Editing a minibinder against an MmcB family protein

The target is an MmcB family DNA repair protein from Bacteroidia.

Target sequence: MKQFTHRELCLKAARYLKNQGIVKFSKCTHVVCELEKIGECPDAFGYSNNSTQLIEVKVSRSDFLSDKKKQWRRFPAWGMGDHRSYLCPEGLIKPEELPDKWGLLYADGKGKISVIVDAVRQKSNRMEELNALRSIMRREGIKPGIFSYKKYANET

Starting binder sequence: SLEDLARRARNGDDEEAFRELVDFLNRKARRYGMPPLDAEETEKITFDELIEAAKFLVEYTQQRGVNDPELNEFYDQLKRLRQ

Predicted complex (target, then binder):
Amino acid sequence: MKQFTHRELCLKAARYLKNQGIVKFSKCTHVVCELEKIGECPDAFGYSNNSTQLIEVKVSRSDFLSDKKKQWRRFPAWGMGDHRSYLCPEGLIKPEELPDKWGLLYADGKGKISVIVDAVRQKSNRMEELNALRSIMRREGIKPGIFSYKKYANET
Amino acid sequence: SLEDLARRARNGDDEEAFRELVDFLNRKARRYGMPPLDAEETEKITFDELIEAAKFLVEYTQQRGVNDPELNEFYDQLKRLRQ
Repeated sequence: MKQFTHRELCLKAARYLKNQGIVKFSKCTHVVCELEKIGECPDAFGYSNNSTQLIEVKVSRSDFLSDKKKQWRRFPAWGMGDHRSYLCPEGLIKPEELPDKWGLLYADGKGKISVIVDAVRQKSNRMEELNALRSIMRREGIKPGIFSYKKYANET
Repeated sequence: SLEDLARRARNGDDEEAFRELVDFLNRKARRYGMPPLDAEETEKITFDELIEAAKFLVEYTQQRGVNDPELNEFYDQLKRLRQ
């Protein structure tokens, strides 16, 4: 039975956001993992039409307990994601241990992801989410500038 | 003054003073794109939690190169009263 690394589960989490989403009928169109930025750096983060979605990957109990003490976990409205779930190996995190409104996903030994607890919508730091999106745009070669897709009627 | 307001709020007998500090914090949170700490959605915060929230905002702005002297003074005054 394979024991997945943190990075392997981060990639699975990103694919899960793209293909399913952690909100029913709300899969993500744009997904990032291994995001490096100032502030919160979620393991996987996605943008859907009606939700921003975060997955935090834990492969050990000590890592999970440390996560609960992070600054942005203490003030949830100032963290990223309308919907937030942990992803871990089966049984590592119990449903009763979850922070309020967080969901829970289990990966089995074959990497199949099952929903154990649904995420509930919560307030989030929209500016951080926008900054993350702008960072993605810059990394993908979309330079800062003025964008115009229409001409004024009198220019021709 | 802010020092007087914080002292009254810490003592626990002045609910209006505490509300004014929370209102200040929430105005700063809004300025930086964060939602307010709403009593209806969270447990009523303590004075120590107010200090930690102010610390969050100071660190948030400093990491981004933003100078907000009013916010910095707010945190400094609250921090002095923790002991």

Every structure and change in binding described here is computed rather than measured.

1. Binder Glu41 has no steady target contact, while Glu52 rests against target Phe75. What would you anticipate from Glu41Phe + Glu52Asp? Prediction: An improvement, making this candidate the incumbent. Phe41 meets target Phe75, and Asp52 keeps that ring contact while forming a salt bridge with target Arg74. Aromatic packing, charge pairing or both could be responsible.

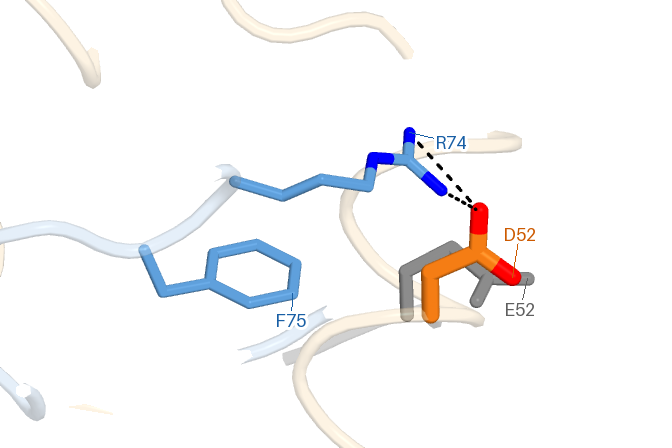
Glu52Asp beside target Arg74 and Phe75, with the old side chain gray, the new one orange and target residues blue. Throughout, dashed lines are the polar contacts of just the one model drawn; a bond that most other predictions lack is treated as absent in the text.

2. Binder Pro36 grazes target Ala77, and Phe56 nestles among target Gln71, Trp72, Phe75 and Trp78. How does Pro36Asn + Phe56Met affect recognition? Prediction: Recognition suffers. Met56 keeps the same neighbours, Asn36 makes only light contact, and a salt bridge from binder Glu40 to target Lys101 replaces one from binder Asp38 to target Lys123. A flexible methionine may fit this aromatic patch less well, or the loop may miss proline's stiffness.

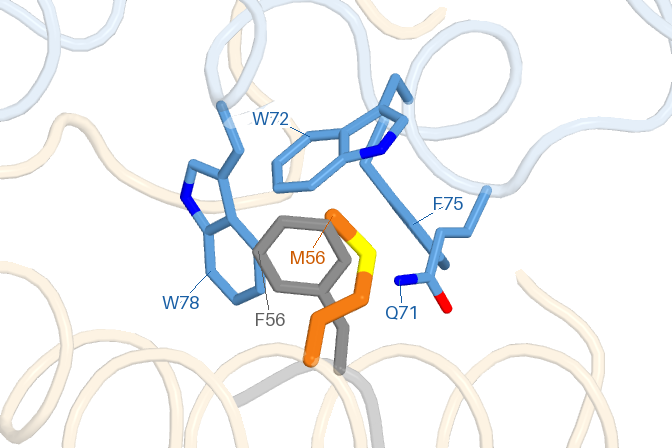
Phe56Met among target Gln71, Trp72, Phe75 and Trp78.

3. Binder Ile45 has no steady partner, and Tyr60 leans on target Glu128. Is Ile45Met + Tyr60Trp a gain, a loss or neutral? Prediction: A gain, and both edits carry forward. Trp60 lies against target Met127 and hydrogen-bonds to Glu128. Met45 remains unengaged, so the likelier contributor is the indole, which offers a broad nonpolar face and a hydrogen-bond donor.

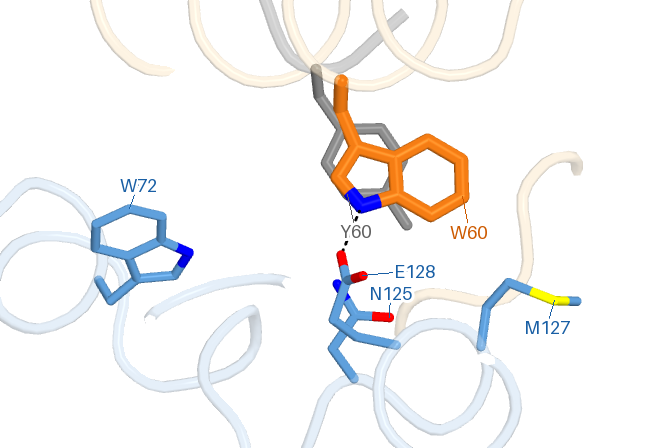
Tyr60Trp with target Trp72, Asn125, Met127 and Glu128.

4. Pro35, in a binder loop, touches target Ala77, Lys123 and Ser124, while Leu57 meets target Trp78. Where does Pro35Phe + Leu57Phe stand against the incumbent? Prediction: Far behind. Phe35 keeps a backbone hydrogen bond to target Trp78 but loses Ala77 and Ser124. Phe57 still reaches Trp78, whereas binder Leu25 no longer does, suggesting that the added bulk disturbs the fit.

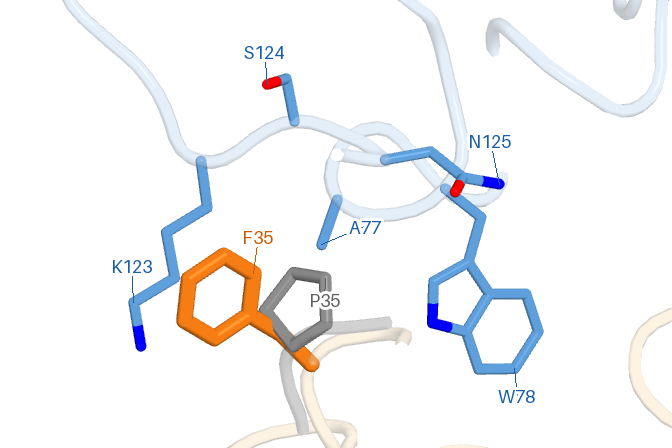
Pro35Phe with target Ala77, Trp78, Lys123 and Ser124.

5. On the binder's fourth helix, Phe56 contacts target Gln71, Trp72 and Trp78, and Arg64 pairs with target Glu128. Does Phe56Tyr + Arg64Lys enhance binding? Prediction: No, it is diminished. Lys64 preserves the salt bridge, while Tyr56 hydrogen-bonds to the backbone of target Trp78 but loses Trp72. The new bond may not repay the lost packing and the cost of burying a hydroxyl.

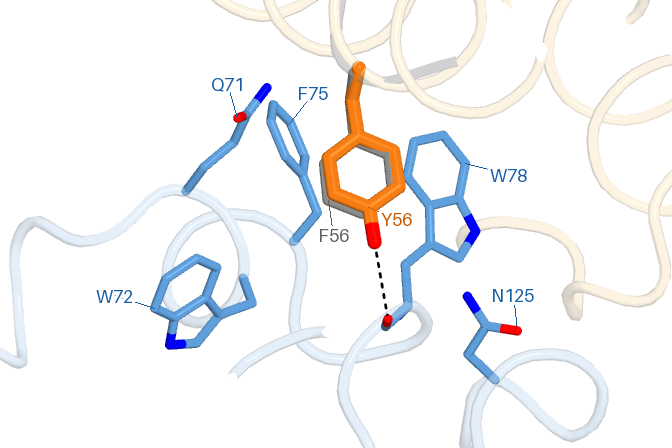
Phe56Tyr with target Gln71, Trp72 and Trp78.

6. Binder Leu37 touches target Trp78, and Phe41 covers target Phe75 and Pro76. What would you expect of Leu37Ile + Phe41His? Prediction: A steep decline. His41 merely brushes target Arg74. Ile37 still meets Trp78, but binder Leu25 loses it. The smaller, more polar histidine probably suits this nonpolar patch poorly, though isoleucine's branching may also matter.

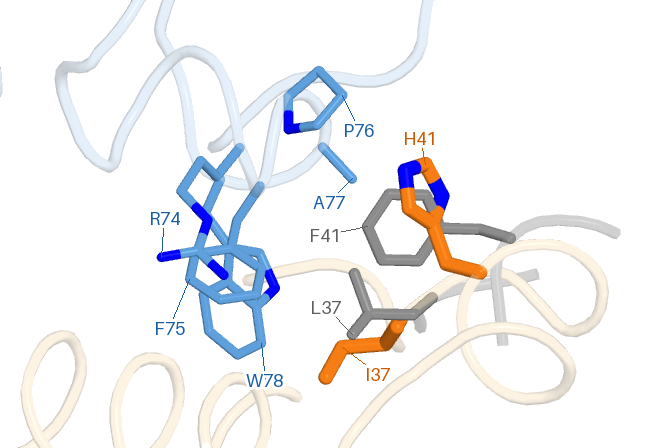
Leu37Ile + Phe41His with target Arg74, Phe75, Pro76 and Trp78.

7. Binder Pro35 lies against target Ala77, Lys123 and Ser124, and Ala53 tucks against target Phe75 and Trp78. What does Pro35Val + Ala53Asn do to recognition? Prediction: It suffers badly. No reliable bound arrangement emerges, so new contacts cannot be read. A loosened loop or a larger, polar group beside the rings might be to blame.

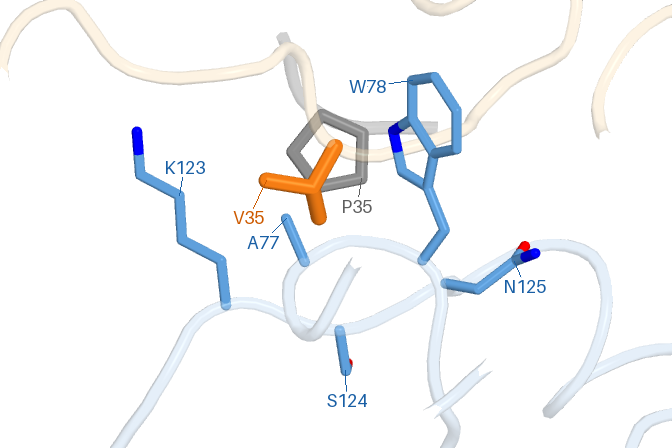
Pro35Val laid onto the earlier design's pose, near target Ala77, Trp78, Lys123 and Ser124.

8. Binder Ala6 has no steady target contact, while Phe41 rests on target Phe75 and Pro76. Gain, loss or neutral for Ala6Ile + Phe41Glu? Prediction: Loss. Glu41 only skims Pro76, although binder Asp38 regains its salt bridge to target Lys123. Since Ile6 engages nothing, this reversal suggests that the Phe41 ring contributes in its own right.

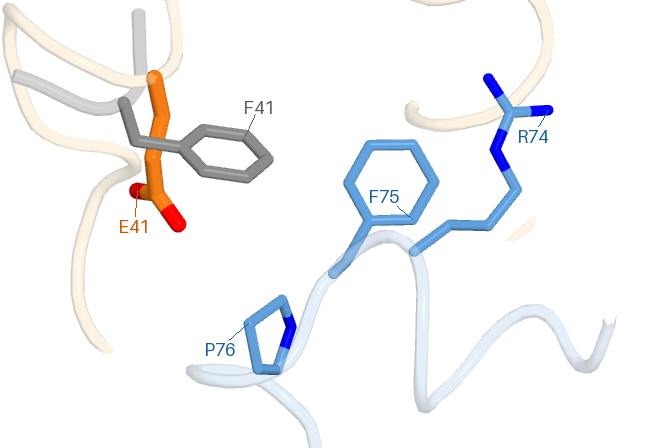
Phe41Glu with target Arg74, Phe75 and Pro76.

9. Binder Leu37 adjoins target Trp78, and Arg64 forms a salt bridge with target Glu128. Where does Leu37Lys + Arg64Leu place? Prediction: Far behind the incumbent. The bound arrangement is too uncertain to supply an explanation. Chemically, one edit puts charge into a nonpolar contact and the other removes a charge pair, and either could be costly.

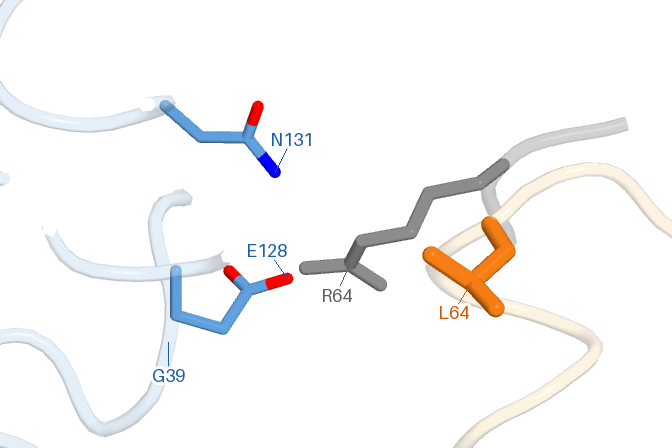
Arg64Leu with target Gly39, Glu128 and Asn131.

10. Neither Gln63 nor Glu73 of the binder steadily touches the target. Is binding enhanced by Gln63Arg + Glu73Arg? Prediction: Yes, and this candidate becomes the incumbent. Arg63 reaches target Ile38, while Arg73 finds no partner. Arginine's long hydrocarbon stem may extend the packing, though the shift toward positive charge could also help.

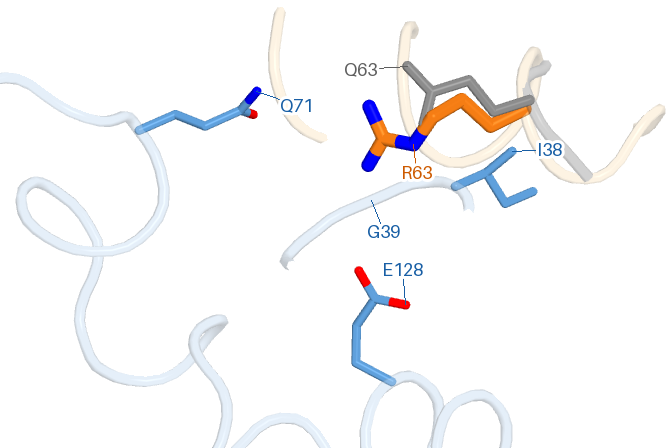
Gln63Arg with target Ile38, Gly39, Gln71 and Glu128.

11. Binder Met34 lies along target Trp78 and Asn125, and Phe56 meets target Gln71, Trp72 and Trp78. What would follow from Met34Asn + Phe56Ile? Prediction: A large decline. Asn34 hydrogen-bonds to Asn125 but leaves Trp78, and Ile56 trades Trp72 for target Phe75. Poorer coverage of both tryptophans is a plausible cause.

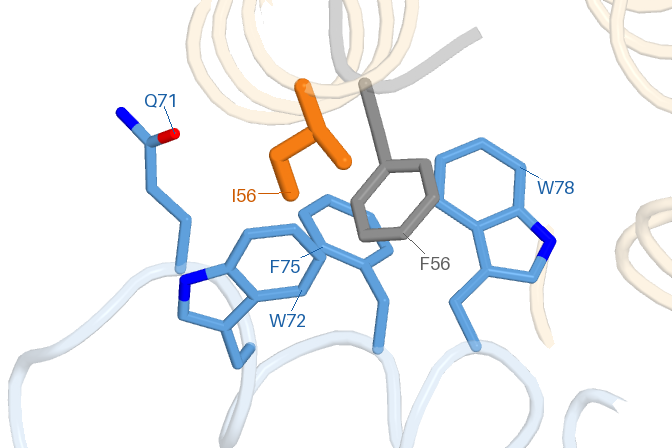
Phe56Ile among target Gln71, Trp72, Phe75 and Trp78.

12. Binder Ala53 touches target Phe75 and Trp78, and Leu57 also meets Trp78. How does recognition respond to Ala53Gly + Leu57Met? Prediction: It looks essentially the same, so the incumbent stays. Gly53 only grazes the rings, Met57 holds Trp78, and binder Leu37 picks up Phe75. Neighbouring side chains may compensate for the missing methyl group.

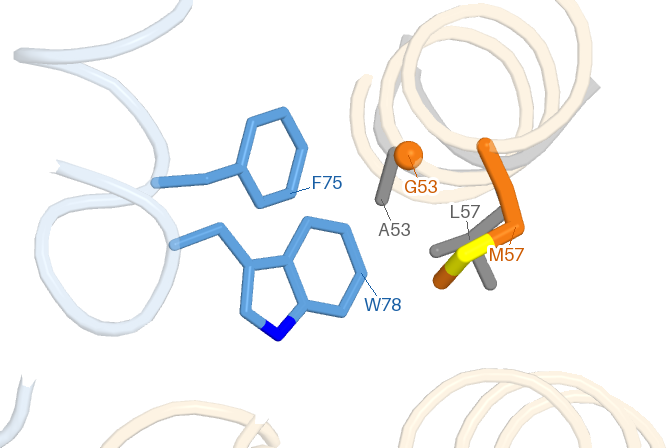
Ala53Gly + Leu57Met beside target Phe75 and Trp78.

13. Binder Phe56 sits against target Gln71, Trp72 and Trp78, while Glu59 brushes Gln71. How would you label Phe56Leu + Glu59Asp? Prediction: A large loss. Leu56 keeps the same partners and Asp59 gives up only a marginal contact, so the contacts alone do not explain it. Leucine may be a poor substitute for a flat aromatic face.

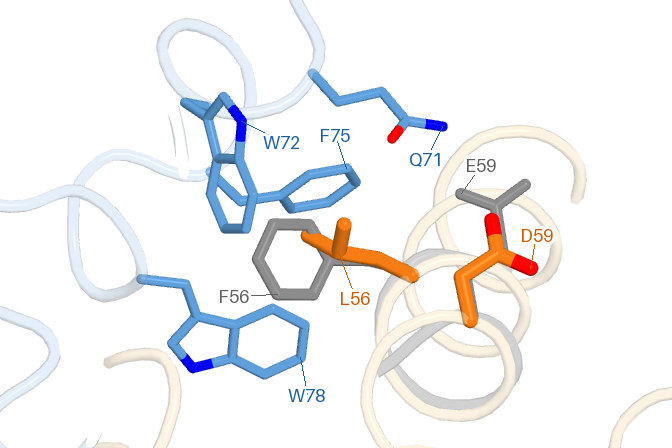
Phe56Leu + Glu59Asp with target Gln71, Trp72, Phe75 and Trp78.

14. Binder Met34 contacts target Trp78 and Asn125, and Ala53 faces target Phe75 and Trp78. Where does Met34Tyr + Ala53Leu stand? Prediction: Far behind the incumbent. Both positions keep their partners, and Tyr34 adds a hydrogen bond to target Glu128. Yet binder Leu25 loses target Trp78 and binder Pro35 loses target Ser124, hinting that the larger side chains displace their neighbours.

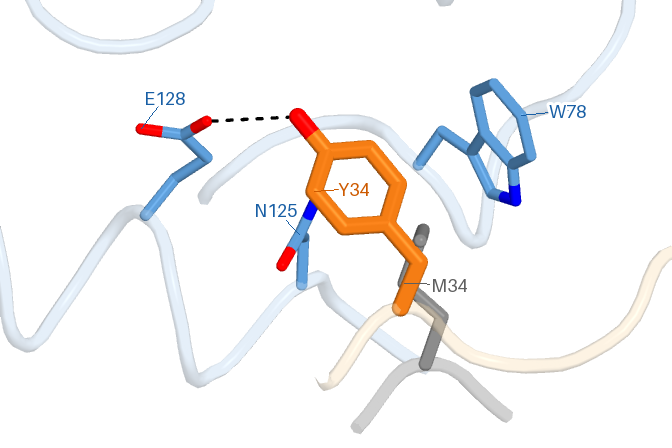
Met34Tyr with target Trp78, Asn125 and Glu128.

15. Binder Phe41 spans target Phe75 and Pro76, and Glu59 lightly touches target Gln71. Does Phe41Val + Glu59Asn strengthen binding? Prediction: No, it weakens. Val41 just grazes target Arg74, and Asn59 has no steady partner. Binder Leu37 and Met45 now meet Phe75, but valine seems too short to replace the ring.

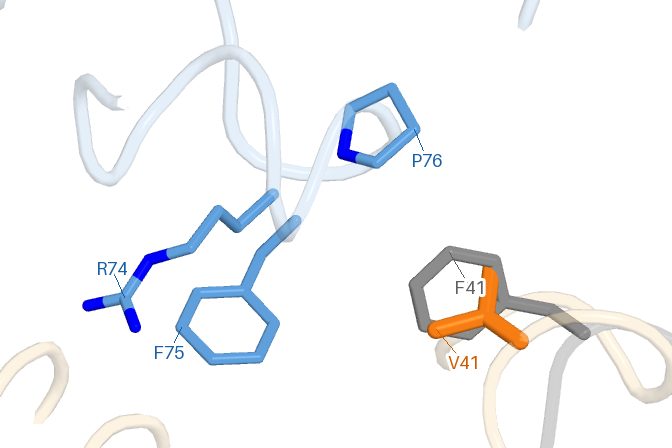
Phe41Val with target Arg74, Phe75 and Pro76.

16. On the binder's second helix, Leu25 meets target Trp78 and Tyr32 skims target Met127. How is recognition affected by Leu25Ala + Tyr32Trp? Prediction: It suffers. Ala25 falls short of Trp78, and Trp32 still only skims Met127. The larger ring apparently does not make up for the lost leucine contact.

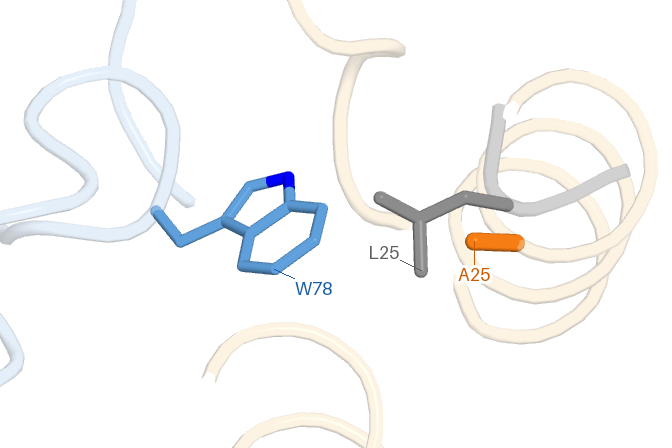
Leu25Ala with target Trp78.

The best design overall is candidate 10, carrying Glu41Phe + Ile45Met + Glu52Asp + Tyr60Trp + Gln63Arg + Glu73Arg. It is predicted to bind far better than the starting design, with a confidently modelled interface.

Final binder sequence: SLEDLARRARNGDDEEAFRELVDFLNRKARRYGMPPLDAEFTEKMTFDELIDAAKFLVEWTQRRGVNDPELNRFYDQLKRLRQ

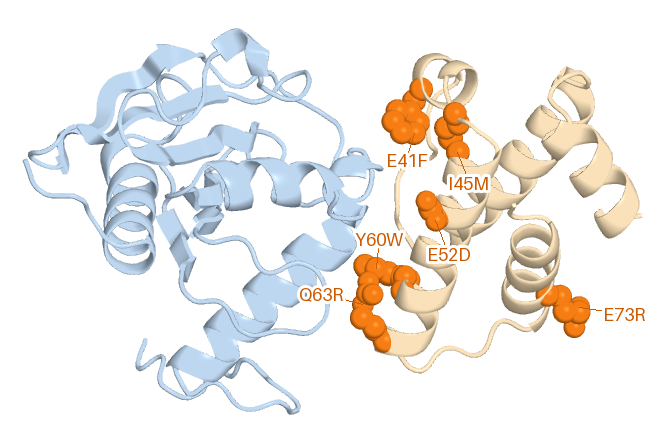
The final complex, with the target pale blue, the binder pale orange and side chains that differ from the start as orange spheres.

What does this target want from a binder? The predictions favor a close nonpolar fit around target Trp78, supplied by binder Leu25, Ala29, Met34, Leu37, Ala53, Phe56 and Leu57, with a backbone hydrogen bond from Pro35. They prefer phenylalanine at binder positions 41 and 56, a small residue at 53 and a flexible nonpolar one at 57. Around that core, the favored design pairs binder Asp52 with target Arg74 and binder Arg64 with target Glu128, while binder Trp60 and Arg63 reach target Met127 and Ile38, respectively.

Because the edits come in pairs, each single-position preference is an inference. Taken together, the predictions argue against crowding target Trp78, replacing either of those phenylalanines, or giving up nonpolar packing for a new hydrogen bond.